A helical minibinder against an immunity protein 35 domain

The target is an immunity protein 35 domain-containing protein from Actinophytocola xanthii, and the sequence used here may represent just one domain of it. The site is a patch of beta strands edged by loops, with a few hydrophobic side chains set among many acidic ones. The binder is a helical miniprotein of 91 residues. All structures and binding changes described here are computational predictions, not experimental observations.

Target sequence: MSHYSTDGPVNAVFAALQTSRPEIQIERLTVTHPADSDDLWFISVPDRPEDVQLECYPHGQPPFLVEGDGTHQVLTTSDANEAAETVLAWLASGT

Starting binder: SEEELKRIVREEIEERFKGATPQRIRAFLIRLLRRARTGRNLRLIEIQVEALKEFVRRLLEEDLSEEIKEYLEELLDEIEEERREVKREQQ

Backbone model:
Amino acid sequence: MSHYSTDGPVNAVFAALQTSRPEIQIERLTVTHPADSDDLWFISVPDRPEDVQLECYPHGQPPFLVEGDGTHQVLTTSDANEAAETVLAWLASGT
Amino acid sequence: SEEELKRIVREEIEERFKGATPQRIRAFLIRLLRRARTGRNLRLIEIQVEALKEFVRRLLEEDLSEEIKEYLEELLDEIEEERREVKREQQ
Repeated sequence: MSHYSTDGPVNAVFAALQTSRPEIQIERLTVTHPADSDDLWFISVPDRPEDVQLECYPHGQPPFLVEGDGTHQVLTTSDANEAAETVLAWLASGT
Repeated sequence: SEEELKRIVREEIEERFKGATPQRIRAFLIRLLRRARTGRNLRLIEIQVEALKEFVRRLLEEDLSEEIKEYLEELLDEIEEERREVKREQQ
């Protein structure tokens, strides 16, 4: 059973990612502090070091925040397809 | 040069995490640790960890709620522990 599952529109992002790249790995943040939210996931592909981070509002609601490791790789969008395309682009280590 | 790289990293950290929640900073640390475990780019990661530590120390100088201060202090301890791990892997 996957620990990344939740309710709401963010599941459209996950579905788009998995359709495009079935090998994708999605890991939900483990909350260790009461101020933290678990509406945050780390997205990666096997054998590559870079993760792309995805956040949303409670109950899977947009807007989605996408963050990569590269310079200026931060995007806020309410469009699940744009979020997914951005995750995929930044997993490929965009310039 | 390494000094130019340090400057660039400090500026990126400042720009990215200005006004950020402690959770966003912690999530970045988690990503650095995942990359460090591959054994690749350890010097760059060390520079990033040092810059992150400096940034969190500056945040602690601000007038913060006790809850946020405690979170940042715990985060600083996590950053320092992982700095030692990154340095050990460079050997």

The binder lays helix 2 across the site. Its A27 and I30 sit against target F42, and its arginines reach out to the surrounding carboxylates. Helices 1 and 4 touch the loops on either side. Each mutant is made from, and compared with, the parent sequence, meaning the best design up to that point.

As a result of R16Q, predicted affinity decreases. Binder R16, on helix 1, forms a salt bridge with target E67 and hydrogen bonds to the backbone of target G68 and G70. The mutant cannot be placed reliably on the target. Glutamine is shorter and neutral, so it presumably cannot serve both the carboxylate and the loop as arginine does.

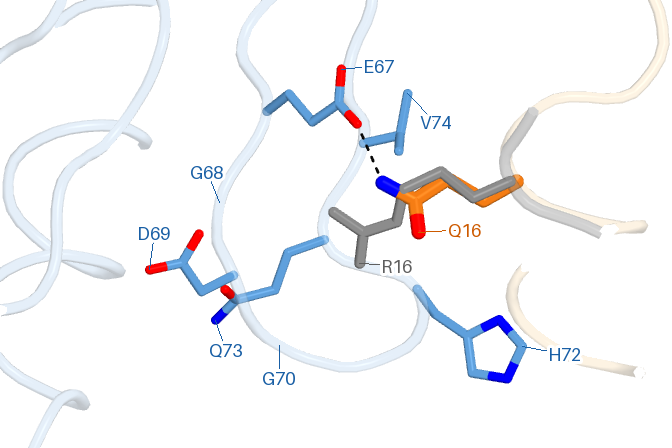
R16Q near target E67, G68 and G70, with the old side chain in gray, the new one in orange and target residues in blue. Dashes in these pictures mark polar contacts in a single prediction; the text follows the consensus of the predictions, so the two can differ.

Versus the parent sequence, A27L+R34L is probably a much weaker binder. Both positions are on helix 2, where A27 nestles against target L40 and F42, and R34 rests on F42 while pairing with target E27 and D51. No convincing complex emerges. Leucine may be too bulky at 27 and cannot make salt bridges at 34, and either could account for the loss.

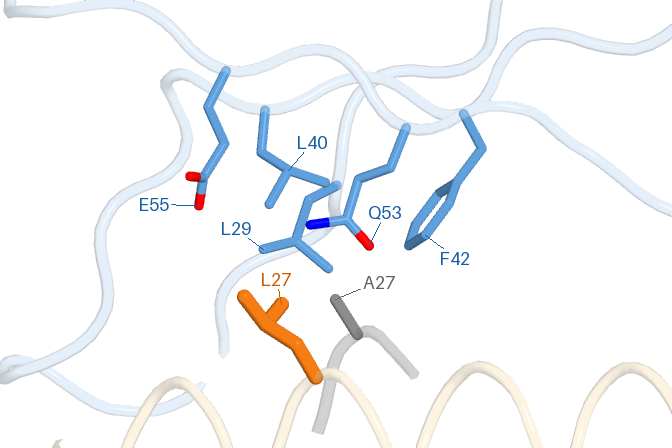
A27L with target L29, L40 and F42.

In silico, the affinity of Q23R+R34H falls far below that of the parent sequence. Binder Q23, near the start of helix 2, lies against target L29, D36 and S37 and hydrogen bonds to the S37 backbone. The mutant's binding mode is uncertain. Arginine may fit that niche poorly, while histidine, short and mostly neutral, is an unlikely substitute for the charge at 34.

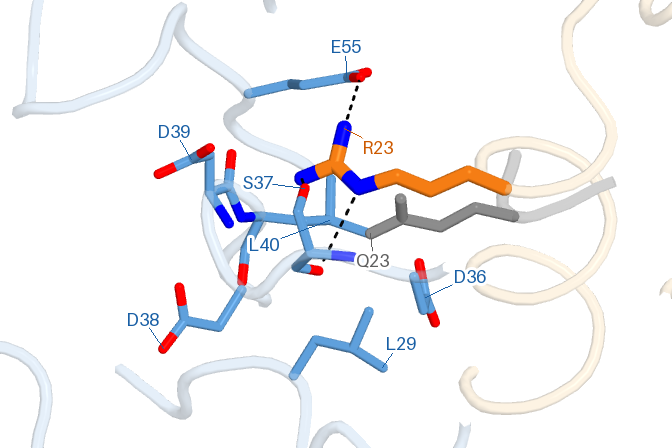
Q23R with target L29, D36, S37 and E55.

With R35W+Y71N, predicted affinity drops sharply. Binder R35 lies along target P49 and E50 and pairs with D69. Binder Y71, on helix 4, covers target H33, A35 and D36 and hydrogen bonds to D36. The mutant has no dependable placement, perhaps because it gives up a charge at one edge of the site and an aromatic ring at the other.

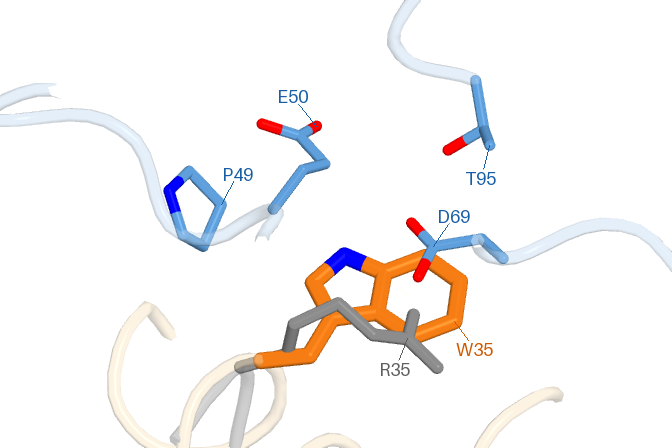
R35W with target P49, E50 and D69.

Compared with the parent sequence, Q23Y+R31Y is likely to bind far more weakly. Binder R31 is central to helix 2, touching target F42 and D51, hydrogen bonding to Q53 and forming salt bridges with E67 and D69. The mutant's position on the target is unresolved. Tyrosine cannot balance those acids, though a ring crowding the niche at 23 could also contribute.

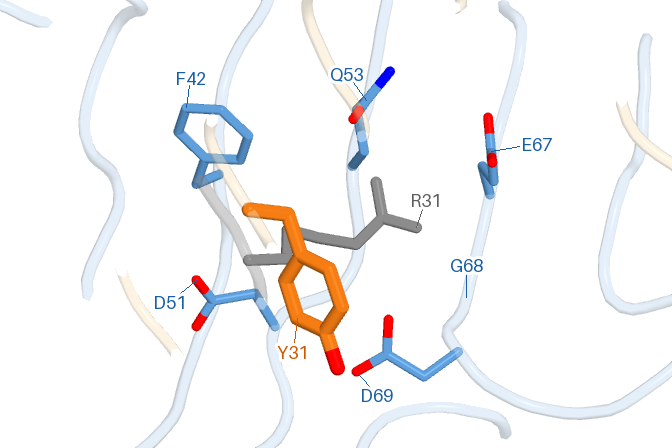
R31Y, laid onto the earlier design's pose, with target F42, Q53, E67 and D69.

The modelled affinity of T38Q declines relative to the parent sequence. Threonine and glutamine both touch target P49 from the far end of helix 2. Elsewhere, binder R31 gains a hydrogen bond to the target G68 backbone and binder R34 leaves target F42. The longer side chain may nudge the helix, but the contacts offer no clear explanation.

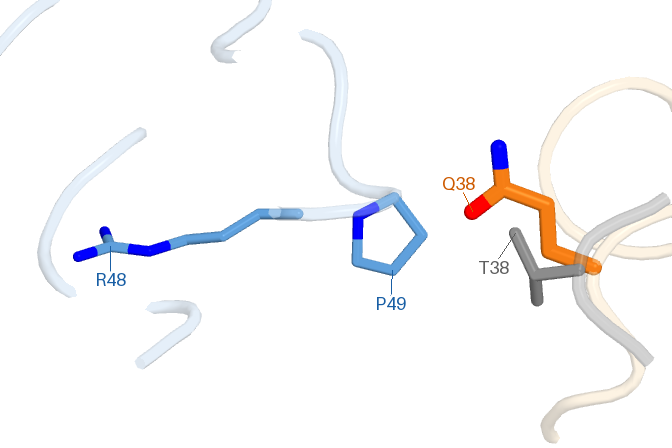
T38Q with target R48 and P49.

As a result of R26S+F28H, computed affinity decreases steeply. On helix 2, binder R26 hydrogen bonds to target T32, whereas F28 only grazes target Q53. No reliable arrangement is found for the mutant. Serine is probably too short to reach T32, and histidine might disturb the binder's own packing, but their effects cannot be separated.

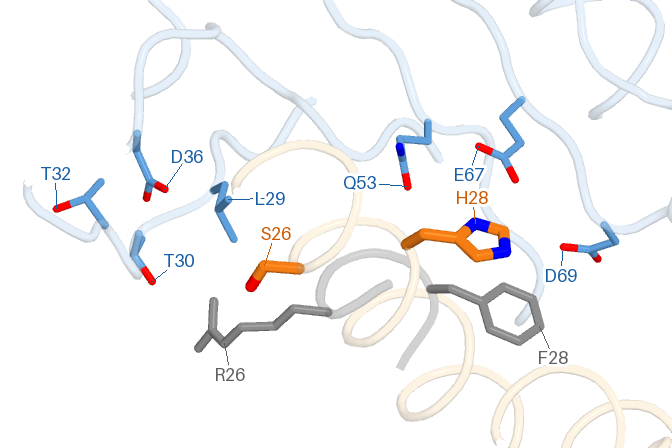
R26S+F28H with target T32, D36 and Q53.

Versus the parent sequence, R31D is probably a far weaker binder. Here position 31 changes alone, and the mutant has no well-defined docking. Aspartate puts a short, negative side chain where arginine paired with target E67 and D69, so attraction presumably turns to repulsion. Losing the reach to target F42 and Q53 may add to the cost.

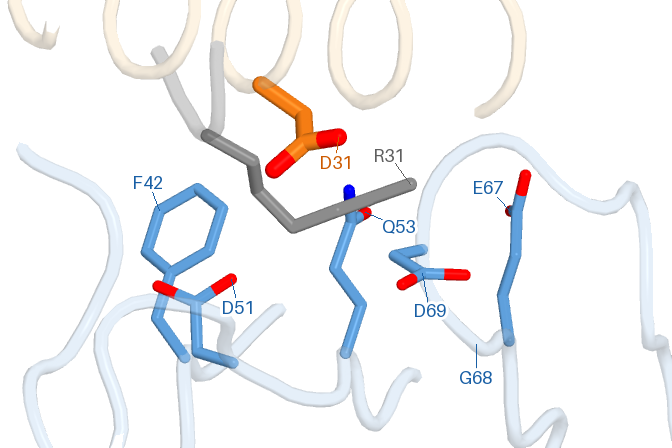
R31D with target D51, Q53, E67 and D69.

In silico, K18R is about on par with the parent sequence in affinity. The position lies in the binder loop following helix 1, and neither side chain makes a lasting contact with the target. A swap that keeps the charge, away from the interface, has little to act on. The parent sequence keeps K18.

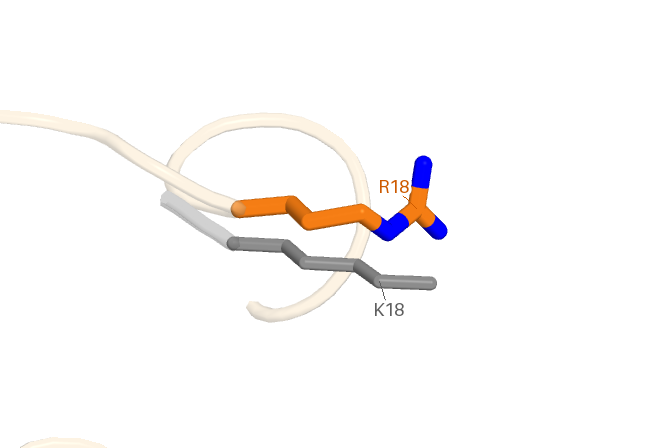
K18R, with no target residue close enough to be drawn.

With R26D+R35M, predicted affinity goes down. The mutant replaces the arginines that engage target T32 and D69, and its placement is doubtful. Aspartate at 26 brings negative charge near target D36, while methionine at 35 might still cover target P49 but cannot form a salt bridge. Both plausibly worsen the match to this acidic surface.

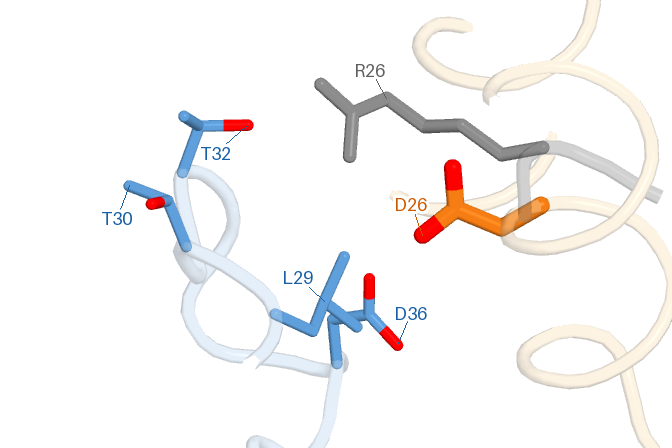
R26D with target T30, T32 and D36.

Compared with the parent sequence, E12A+R34D is expected to bind much more weakly. Binder E12, on helix 1, leans on target T71, and R34 pairs with target E27 and D51. The mutant does not settle into a credible complex. Charge reversal beside those acids is the more obvious suspect, although trimming E12 may matter too.

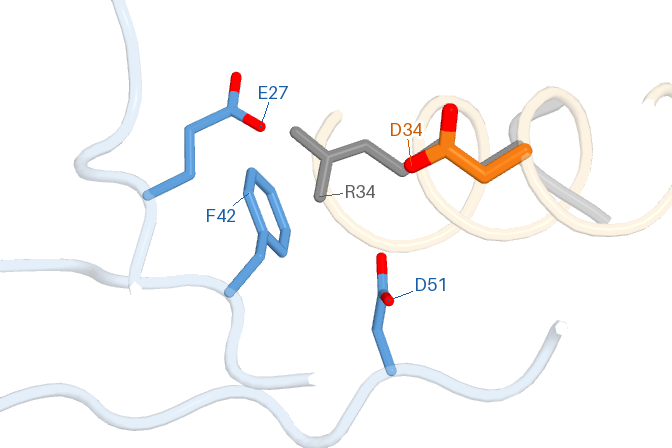
R34D, laid onto the earlier design's pose, with target E27, F42 and D51.

The modelled affinity of R34K+R83L improves over the parent sequence. Binder K34 keeps the salt bridges to target E27 and D51 but no longer rests on F42, and binder R24 gains a salt bridge with target E55. Position 83, on helix 4, makes no persistent target contact as either residue. Lysine seems to meet the need for positive charge at 34, though the gain cannot be assigned to either mutation. This mutant becomes the parent sequence.

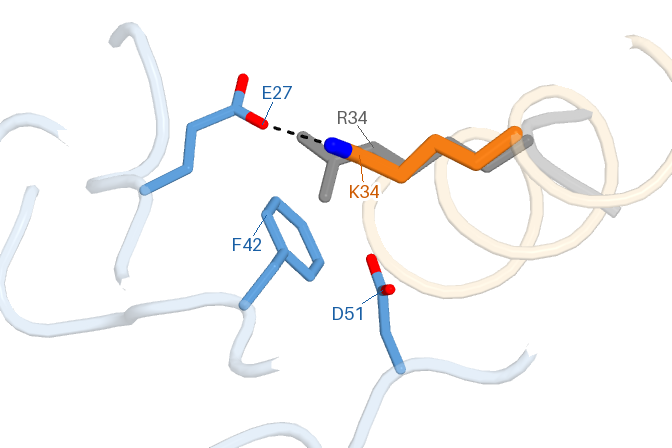
R34K with target E27, F42 and D51.

As a result of Q23N+K34R, predicted affinity decreases greatly. Binder N23 touches only target D36, losing glutamine's contacts with L29 and S37, including the backbone hydrogen bond. The restored R34 pairs with the same acids as lysine, and the binder's own E67, on helix 4, comes to touch target A35. The contacts suggest that asparagine is too short for position 23, but the reversion at 34 may share the responsibility.

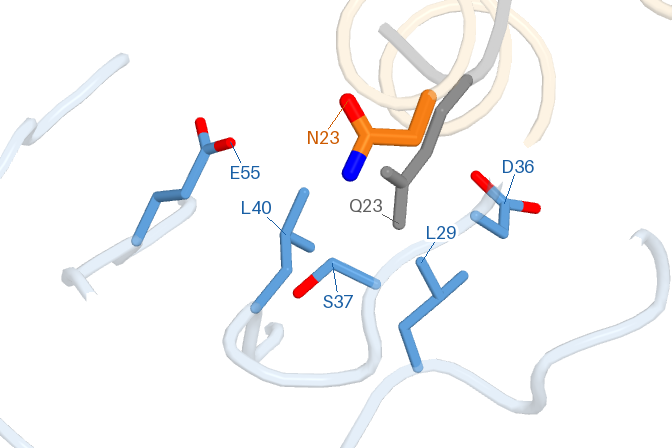
Q23N with target L29, D36 and S37.

Versus the parent sequence, F17Y is probably the stronger binder. Phenylalanine at this helix 1 position has no stable contact with the target, whereas tyrosine lies against target E67 and hydrogen bonds to it. Binder Q23 loses its packing against target S37, and R31 its packing against target Q53. The added hydroxyl apparently outweighs those losses by reaching a carboxylate while keeping the ring. Y17 joins K34 and L83 in the parent sequence.

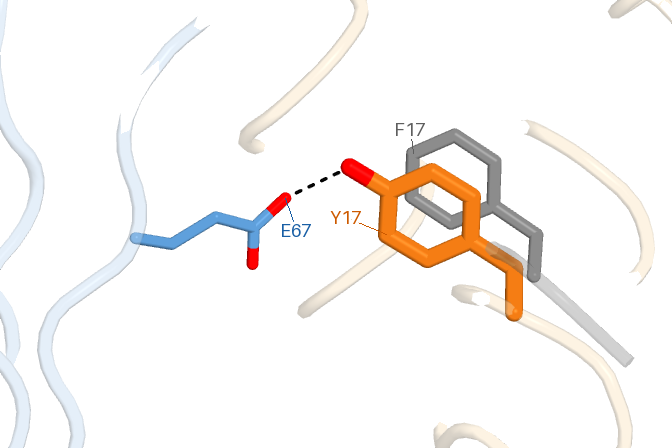
F17Y with target E67.

In silico, the affinity of F28N+R31T declines steeply relative to the parent sequence. Binder F28 contributes little direct contact, but R31 still ties together target F42, D51, Q53, E67 and D69. The mutant cannot be positioned with confidence. Threonine lacks both length and charge, which fits the other replacements at 31, although losing the ring at 28 could also hurt.

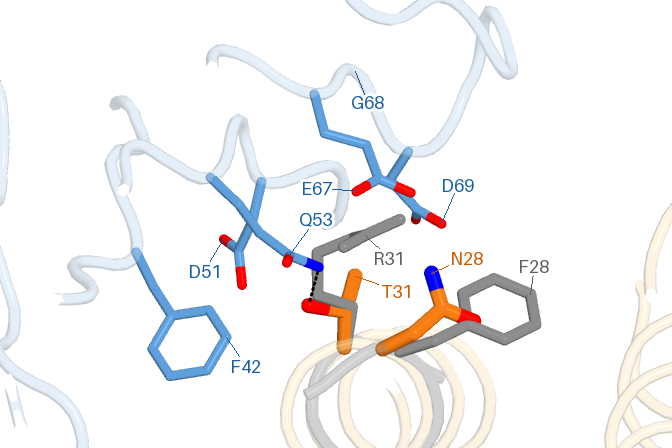
F28N+R31T with target F42, Q53, E67 and D69.

With Q23K+L33A, predicted affinity increases. Binder K23 stays against target L29 and D36, extends to L40, hydrogen bonds to S37 and forms a salt bridge with E55. Binder R24 gives up E55, while R26 gains a salt bridge with target D36. Position 33, on helix 2, stays out of regular contact with the target. A slender chain with a charged tip seems to suit the niche at 23, and charge may not be the whole story, since the mutant with arginine there fared poorly. An indirect effect of A33 remains possible, and both mutations are carried forward.

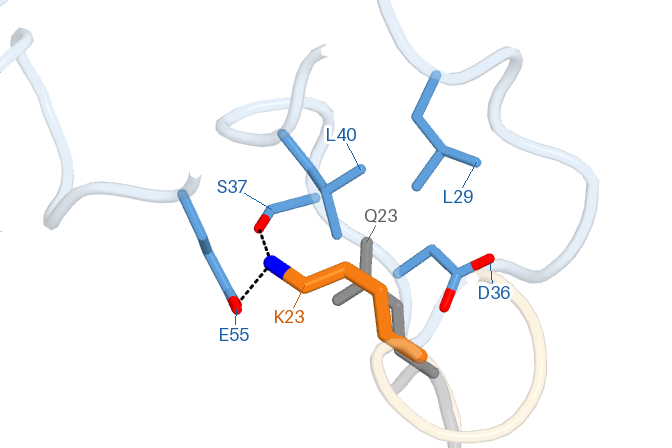
Q23K with target L29, D36, S37, L40 and E55.

Compared with the parent sequence, L64I+E85R is probably about as good a binder. Position 64 is in a binder loop and 85 is on helix 4, and neither engages the target consistently before or after. Positive charge added away from the site appears to bring little. Neither mutation is kept.

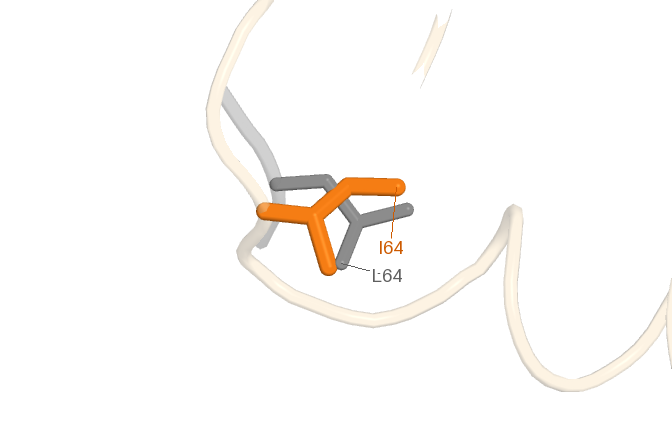
L64I, with no target residue close enough to be drawn.

The modelled affinity of R24V+K34F falls well below that of the parent sequence. Binder R24, on helix 2, lies on target L65 and pairs with target E67, while K34 now pairs with D51 alone. No trustworthy complex is predicted. Hydrophobic replacements cannot make either salt bridge and may leave those carboxylates covered without partners.

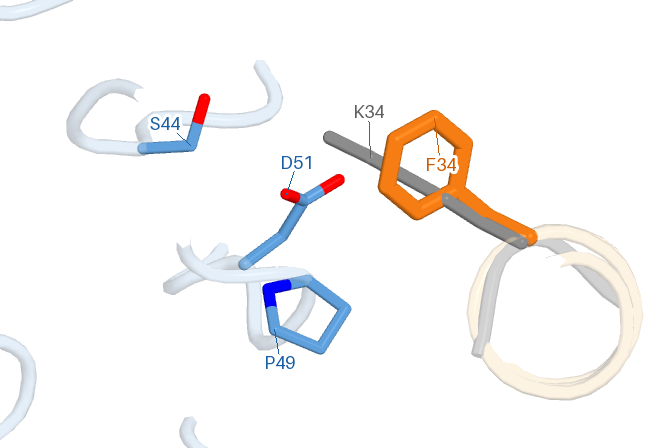
K34F, laid onto the earlier design's pose, with target S44, P49 and D51.

As a result of P22G+T38A, computed affinity decreases substantially. Position 22, at the start of helix 2, has no sustained target contact as either residue, and A38 still touches target P49. Binder K23, R26 and R31 gain packing against target S37, D36 and Q53, respectively. On helix 4, however, binder E67 and Y71 lose target A35, and Y71 loses its hydrogen bond to D36. Flexible glycine or the smaller residue at 38 may let the binder tilt, loosening that edge.

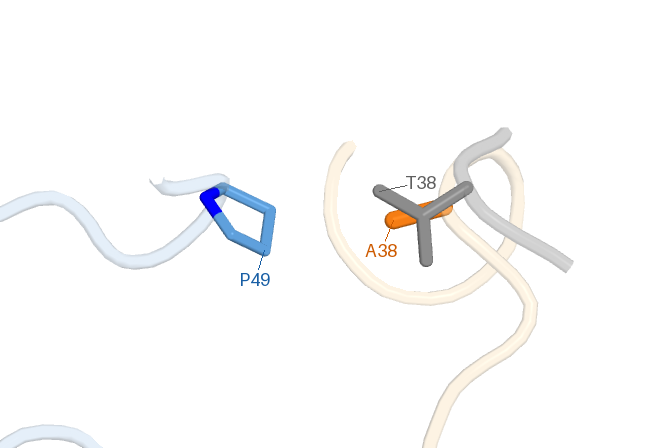
T38A with target P49.

The best design overall therefore carries F17Y+Q23K+L33A+R34K+R83L. It is predicted to bind far better than the starting binder, and its interface is modelled with confidence.

Final binder: SEEELKRIVREEIEERYKGATPKRIRAFLIRLAKRARTGRNLRLIEIQVEALKEFVRRLLEEDLSEEIKEYLEELLDEIEEELREVKREQQ

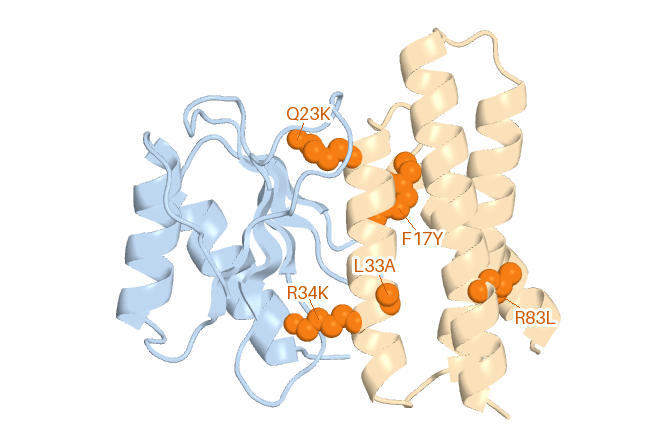
The whole final complex, with the target in pale blue, the binder in pale orange and side chains that differ from the start as orange spheres.

The predictions favor a binder that surrounds a compact hydrophobic contact with long, positively charged side chains. Binder A27 and I30 cover target F42, with A27 also touching L40. Single mutations give the clearest support to arginine at 31, facing target Q53, E67 and D69, and to arginine at 16 and tyrosine at 17, both engaging target E67. They also favor threonine over glutamine at 38, against target P49.

Evidence from paired mutations is less direct. It favors lysine at 23, reaching target E55, and a positive residue at 34, preferably lysine, facing target D51. It also supports keeping the arginines at 24, 26 and 35 for target E67, D36 and D69, respectively, along with binder Y71 against the target loop from H33 to D36. The changes to avoid, on these predictions, are acidic or neutral replacements for the interface's basic residues and, more tentatively, extra bulk at 27, a shorter or bulkier side chain at 23, and glycine in place of P22.